Substitutions in a nanobody against SecB

The target is the protein-export protein SecB from Alphaproteobacteria.

Target sequence: MSDDPDMQTDNATNISGADTSEDAGPFLIIAQYIKDLSFENPRGMEALSAIQQNPDVSVDVRTNAQPLGEDGLFEVSVFIRAEATLEDVPVFIVELTYSGIVQVSGVQEEEVKPIVLIEGPRHLFPFARAIVSNAVRDGGFPPLMINPIDFSALFIEQHVDSDGSDI

Starting nanobody, numbered sequentially along the chain: QVQLVESGGGLVQAGGSLRLSCAASGSISGIISMGWYRQAPGKQRELVAAIYSYGYILYADSVKGRFTLSRDNAKNTVYLQMNSLKPEDTAVYYCNVLLRGRYWGQGTQVTVSS

Modelled complex:
Amino acid sequence: MSDDPDMQTDNATNISGADTSEDAGPFLIIAQYIKDLSFENPRGMEALSAIQQNPDVSVDVRTNAQPLGEDGLFEVSVFIRAEATLEDVPVFIVELTYSGIVQVSGVQEEEVKPIVLIEGPRHLFPFARAIVSNAVRDGGFPPLMINPIDFSALFIEQHVDSDGSDI
Amino acid sequence: QVQLVESGGGLVQAGGSLRLSCAASGSISGIISMGWYRQAPGKQRELVAAIYSYGYILYADSVKGRFTLSRDNAKNTVYLQMNSLKPEDTAVYYCNVLLRGRYWGQGTQVTVSS
């Protein structure tokens, strides 16, 4: 039998040129980059007092994937917003969009979304969290260390409808 | 370089249950997903269930609520519990691992009689 038992749906059943690139693999990150980074310290000189009072820090993480027009190419992004507040007044705000160009190949259509939106962010996030940590430190605050994230839980929350349908 | 050892198929009456297992070994660092596909006579191979990083599981609509995929990470083994089996579940079931490419088991026959 064939050594290439690709069970892809309509568009992948008989891909004649699939192996000319010598097994690039089903998932490859071609490039990574900061798409947007901002840091704000709206209180200025009052920040020294706020640091000593242990402000509350909240972190919101979101993921996105945008098709790039070629089959299997996506821009995957991890968005991080971290906000420190003291009694509901902002102490600092940092926002990062960290992105990568991802090639997905040799997978069925219904598998693309979980691969892109779970594996993509899993590989990008360590860089994103380091960039946020450094931005907070350069802003004059103790570096923020974001805990590991369960990207399958995030995928379900953000990319699967509440009735169980994919979006 | 990748070995997949399947077990658990067979003949069962409608309404019955079977449990499939598949153990992966060899050069298996970096598995993206593990799971099961099936192929009935005259039909194309179709996804049944796959488990991804952090434990997200994708099921085909036709098996949701009846089949349960689980994984033992220490043994790199996935299990497919198939309950409430129907004649239309009759197929060869193939273990599948997505890694550097897509790797297939030899297949195990599941036959559900009326």

However plausible they look, the structures and binding effects described here were computed, not measured.

1. S53G+R102N replaced CDR2 Ser53, which hydrogen-bonded to target Glu119, and CDR3 Arg102, which formed a salt bridge with target Glu111. Predicted affinity rose, and this variant became the parent for the next step. Gly53 only grazed target Ser152, while Asn102 hydrogen-bonded to the backbone of target Gly106. The pose shifted: binder Ile32 gained packing on target Ile115, and binder Gly55 a backbone hydrogen bond to Ser152, while binder Tyr54 left target Ile118, Arg122 and Phe151. The new seating may have outweighed the lost contacts, but neither substitution could be credited alone.

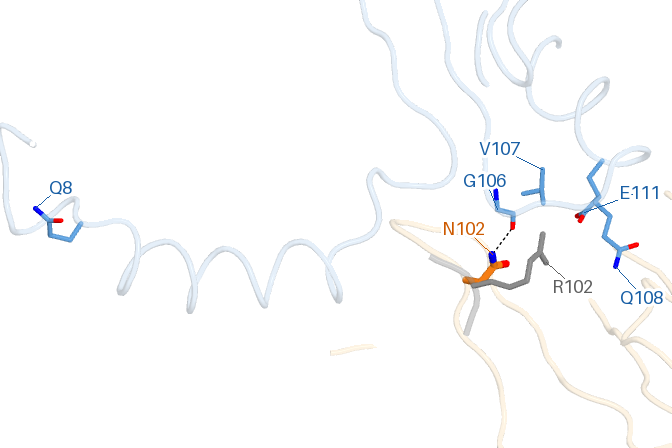
R102N near target Gly106, Gln108 and Glu111, with the old side chain in gray, the new one in orange and target residues in blue. Throughout, dashed lines are the polar contacts of just the one model drawn; the text counts only contacts that most of the models share.

2. I32R+G53F changed CDR1 Ile32, which packed on target Ile115 and Glu119, and Gly53, which lay at the edge of target Ser152. The variant was far inferior by the score. No reliable pose emerged. Arginine may have suited the hydrophobic Ile115 poorly, or phenylalanine may have lacked room where glycine had been.

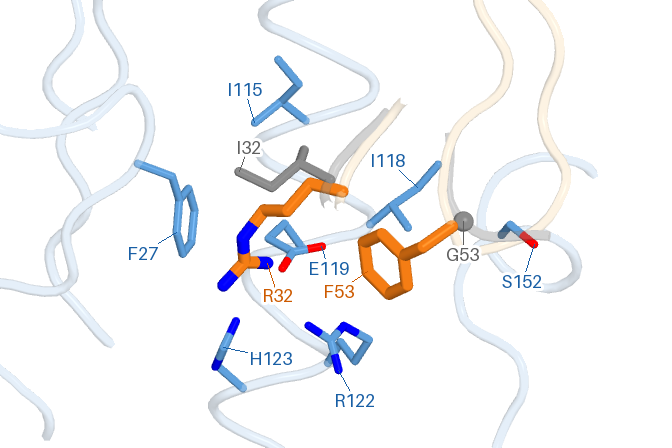
I32R+G53F laid onto the parent's pose, near target Ile115, Glu119 and Ser152.

3. Y54E replaced a CDR2 tyrosine whose remaining contact was a backbone hydrogen bond to target Ser152. The score favored the variant, which became the parent. Glu54 kept that bond and packed on target Asp150, bringing two negative charges close together. The ring was evidently dispensable in this pose, but the contacts did not explain the gain.

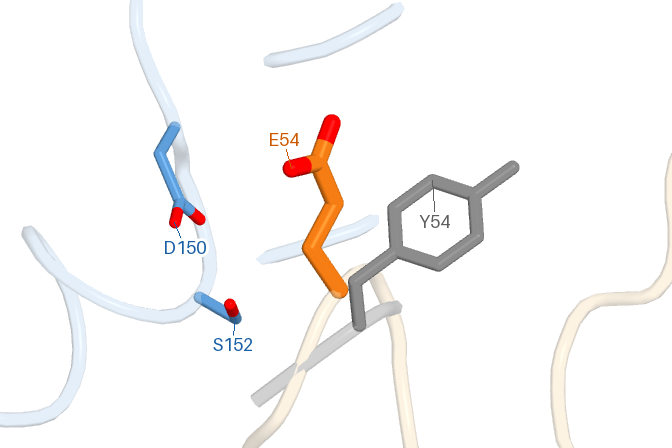
Y54E beside target Asp150 and Ser152, with the old binder laid onto the new pose.

4. G55S+G101A altered CDR2 Gly55, whose backbone bonded to target Ser152, and CDR3 Gly101, which brushed target Pro26. Predicted affinity rose, and both substitutions were carried forward. Ser55 kept the backbone bond and added a second hydrogen bond to Ser152. Ala101 remained peripheral, and binder Leu47 lost its packing on target Glu110. The extra bond was a plausible cause, although replacing either glycine could also have stiffened a loop.

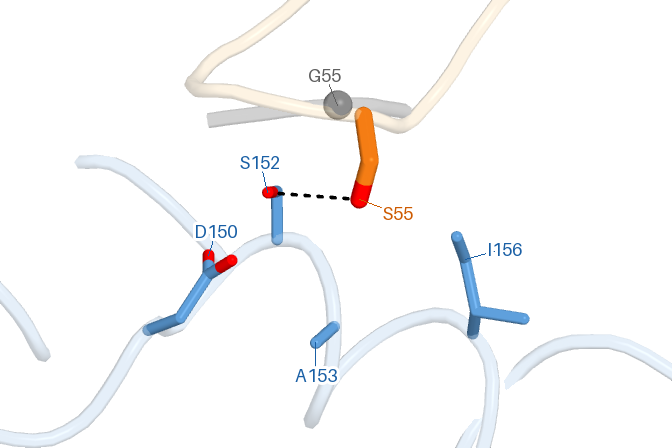
G55S among target Asp150, Ser152, Ala153 and Ile156.

5. Y52E+L99T replaced CDR2 Tyr52, which hydrogen-bonded to target Glu111 and packed on Glu111, Pro114 and Ile115, along with CDR3 Leu99, which skimmed target Pro26. Predicted affinity fell sharply, and the parent was kept. The complex could not be modelled with confidence. Position 52 was the likelier cause, since glutamate removed a ring from a hydrophobic surface and put negative charge near Glu111.

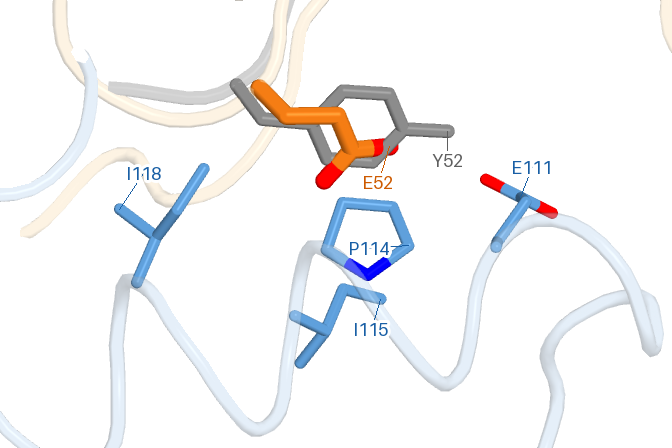
Y52E laid onto the parent's pose, near target Glu111, Pro114, Ile115 and Ile118.

6. Y52W alone exchanged the same tyrosine, with its packing and its bond to target Glu111, for a larger aromatic residue. This variant was inferior by the score. Trp52 still packed on target Pro114 and Ile115 but lost Glu111. The pose moved, costing binder Ile32 its contact with Ile115 and binder Tyr37 and Arg45 their contacts with target Gln108. New contacts, from binder Leu4 to target Thr20 and from Tyr37 to Glu111, did not compensate. Both tyrosine's hydroxyl and its size probably mattered.

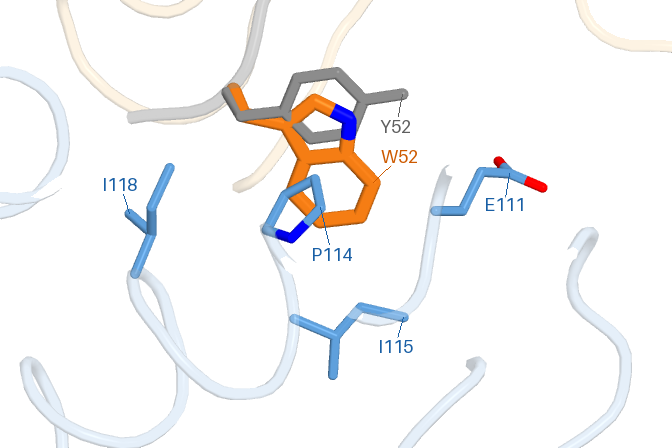
Y52W against target Glu111, Pro114, Ile115 and Ile118.

7. N102A removed the CDR3 amide that hydrogen-bonded to the backbone of target Gly106. Predicted affinity was essentially unchanged, and the parent stayed. Ala102 made no stable contact, so the bond apparently contributed little.

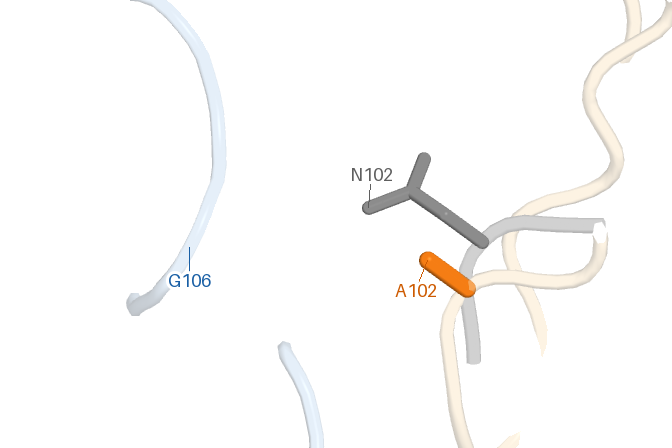
N102A beside target Gly106.

8. R100K exchanged one basic residue for another in CDR3, where Arg100 lightly touched target Gly25 and Pro26. The two designs were about level by the score, so Arg100 was retained. Lys100 made the same glancing contacts, as expected for a conservative change at the rim.

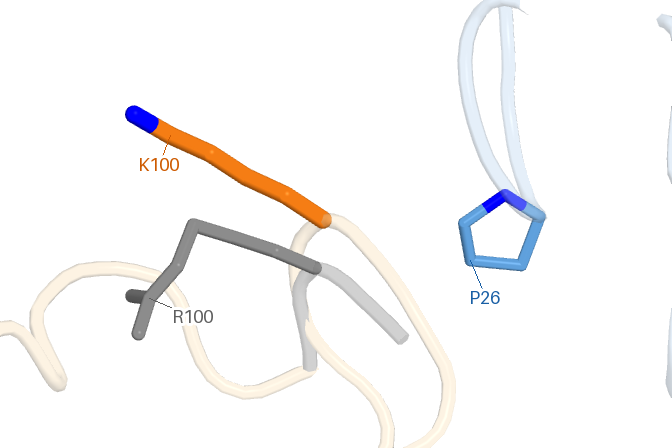
R100K beside target Pro26.

9. Y52W+Y56M changed two CDR2 tyrosines. Tyr52 lay on target Glu111, Pro114 and Ile115, and Tyr56 packed on target Pro114, Ile118, Phe155, Ile156 and Val160. A large fall in predicted affinity followed. No dependable pose was found. Because Y52W alone had cost less, Met56 probably added to the damage, its flexible chain covering the hydrophobic patch less well than a flat ring.

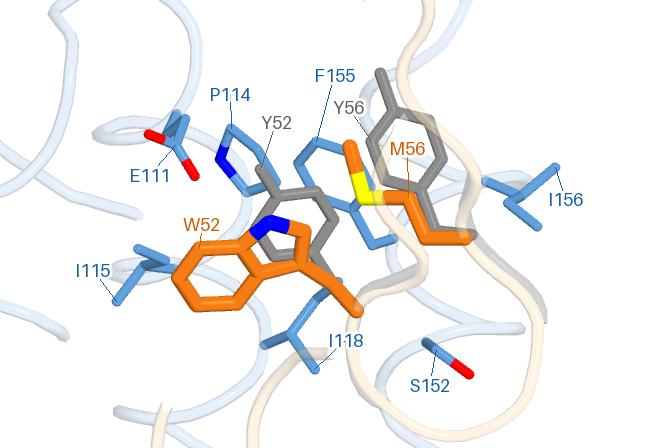
Y52W+Y56M laid onto the parent's pose, near target Glu111, Pro114, Ile115, Ile118 and Phe155.

10. Y52D+Y56W put an acid in place of the tyrosine bonded to target Glu111, and a larger ring in place of the one on target Ile118, Phe155 and Ile156. By the score, the variant was far inferior to the parent. Its placement on the target was uncertain. Asp52 could have repelled Glu111 and Trp56 could have fitted poorly, but this step did not separate the two.

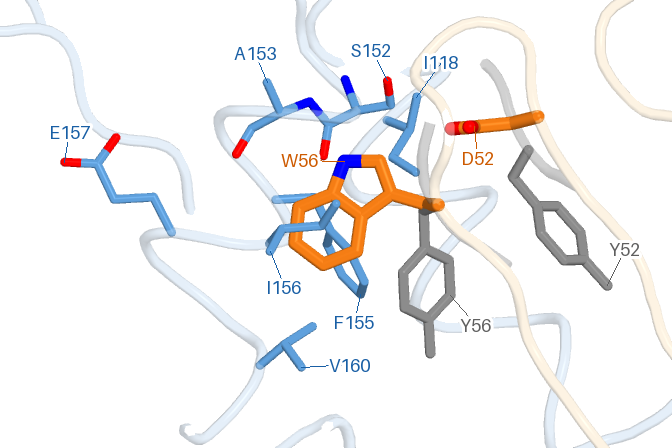
Y52D+Y56W laid onto the parent's pose, with target Ile118, Phe155, Ile156 and Val160.

11. S55G+L58N reverted Ser55, which made two hydrogen bonds to target Ser152, and replaced CDR2 Leu58, which packed on target Glu110 and Glu111. Predicted affinity fell. Gly55 kept only the backbone bond, and Asn58 traded the packing for a hydrogen bond to the Glu110 backbone. The pose shifted, and binder Leu47 regained contact with Glu110. Losing either the serine hydroxyl or the leucine packing could have accounted for the decline.

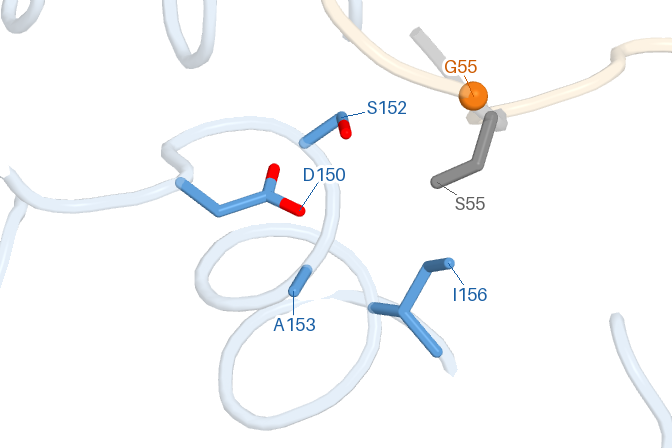
S55G among target Asp150, Ser152, Ala153 and Ile156.

12. Y52D+Y56N put short polar residues in place of both tyrosines, which together covered the target surface from Glu111 and Pro114 to Phe155 and Val160. Predicted affinity dropped steeply. No convincing complex was obtained, probably because neither side chain could cover the hydrophobic surface and Asp52 brought negative charge toward Glu111.

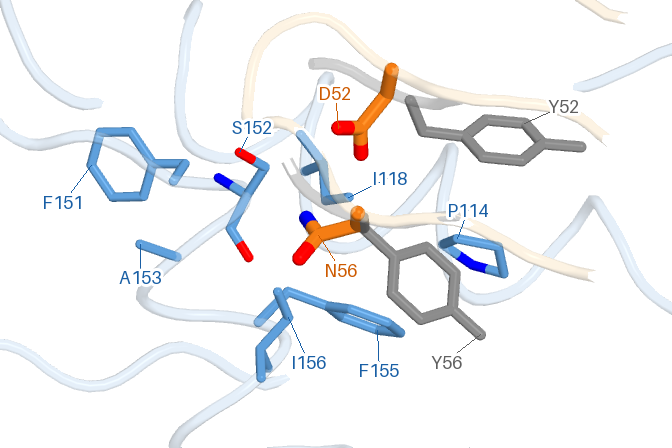
Y52D+Y56N laid onto the parent's pose, with target Pro114, Ile118, Phe155 and Ile156.

13. Y52M+L58N replaced Tyr52, on target Glu111, Pro114 and Ile115, and Leu58, on target Glu110 and Glu111. The result was far inferior by the score. Met52 kept the packing and reached target Ile118, but lacked the hydrogen bond to Glu111, while Asn58 hardly met Glu110. Binder Ser55 gained a bond to the backbone of target Ala153. However, binder Ile32 lost target Ile115, and binder Arg45 and Leu47 lost their backbone bonds to target Gln108. Hydrophobic contact at 52 seemed insufficient, though Asn58 may have shared the blame.

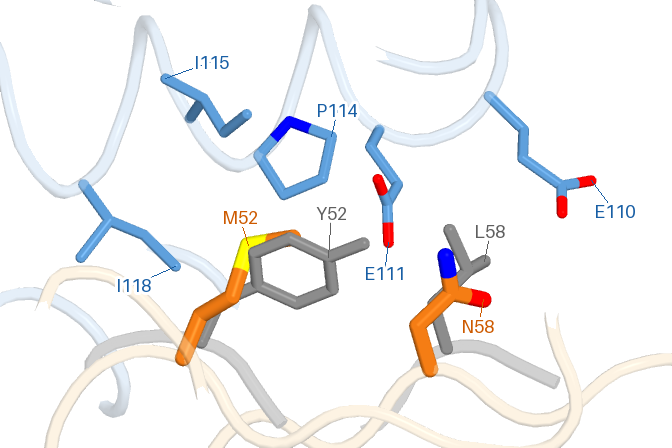
Y52M+L58N near target Glu110, Glu111, Pro114, Ile115 and Ile118.

14. Y56N+N102T changed Tyr56, on the hydrophobic patch around target Phe155, and Asn102, bonded to the backbone of target Gly106. Predicted affinity fell a long way. The model gave no trustworthy pose. Since position 102 had tolerated alanine, the loss of the ring at 56 was the more likely cause.

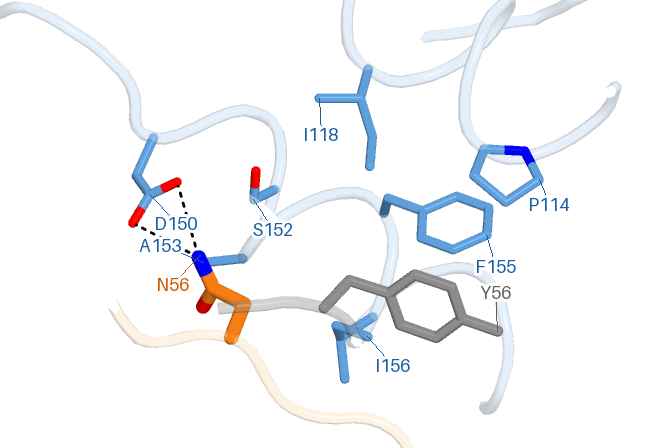
Y56N among target Pro114, Ile118, Phe155 and Ile156.

15. Y56W alone enlarged the ring that packed on target Pro114, Ile118, Phe155, Ile156 and Val160. The score placed this variant far below the parent. Trp56 touched the same residues, but the pose shifted and binder Leu47 lost its packing on target Glu111. The contacts alone did not explain so large a loss; the bulkier ring may have disturbed the nanobody's seating.

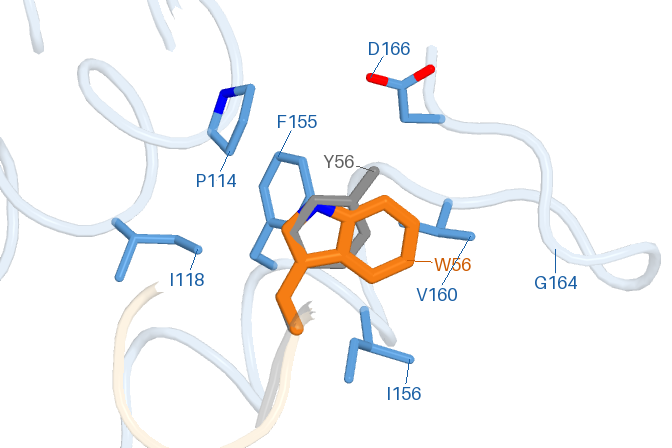
Y56W near target Pro114, Ile118, Phe155, Ile156 and Val160, with the old binder laid onto the new pose.

16. L58K+L99I replaced Leu58, which packed on target Glu110 and Glu111, and Leu99, at the fringe of target Pro26. Predicted affinity held roughly steady, and neither substitution was adopted. Lys58 still packed on Glu110 and formed a salt bridge with target Asp166, while Ile99 stayed peripheral. Binder Lys64 gained a hydrogen bond to target Ser165, and binder Tyr37 gained packing on Glu111 as binder Leu47 lost it. These gains and losses may have cancelled.

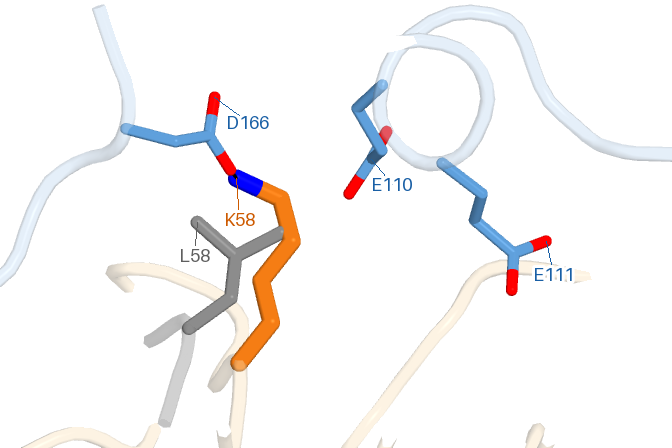
L58K near target Glu110, Glu111 and Asp166.

The best design was the one from step 4, carrying S53G+Y54E+G55S+G101A+R102N. It was far superior to the starting nanobody by the score, and its interface was predicted with confidence.

Final sequence: QVQLVESGGGLVQAGGSLRLSCAASGSISGIISMGWYRQAPGKQRELVAAIYGESYILYADSVKGRFTLSRDNAKNTVYLQMNSLKPEDTAVYYCNVLLRANYWGQGTQVTVSS

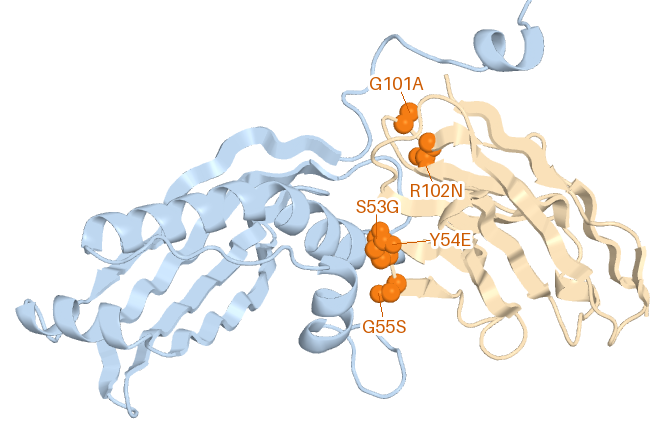
The whole final complex, with the target in pale blue, the binder in pale orange and side chains that differ from the start as orange spheres.

The predictions favored an interface carried by two CDR2 tyrosines. Binder Tyr52 combined a ring on target Pro114 and Ile115 with a hydrogen bond to Glu111, and binder Tyr56 fitted the hydrophobic patch of target Pro114, Ile118, Phe155, Ile156 and Val160. Every variant that changed either one scored lower, including the single tryptophan substitutions. Acidic, short polar and methionine replacements also fared badly, though they were tested only in pairs.

Around that core, the favored design had glycine at 53, glutamate at 54, a serine at 55 bonded to target Ser152, and isoleucine at 32 against target Ile115. A long side chain at 58, leucine or lysine, maintained packing on target Glu110, whereas both variants with asparagine there scored lower. Framework Tyr37, Arg45 and Leu47 held target Gln108, and CDR3 Leu98 packed on target Pro26 and Val107; these were never substituted. Binder positions 99, 100 and 102 tolerated modest changes.

The predictions argued against pairing arginine at 32 with phenylalanine at 53, and against choosing residues by charge alone on this acidic surface. They favored keeping both tyrosines and preserving the backbone hydrogen bonds to target Gln108 and Ser152.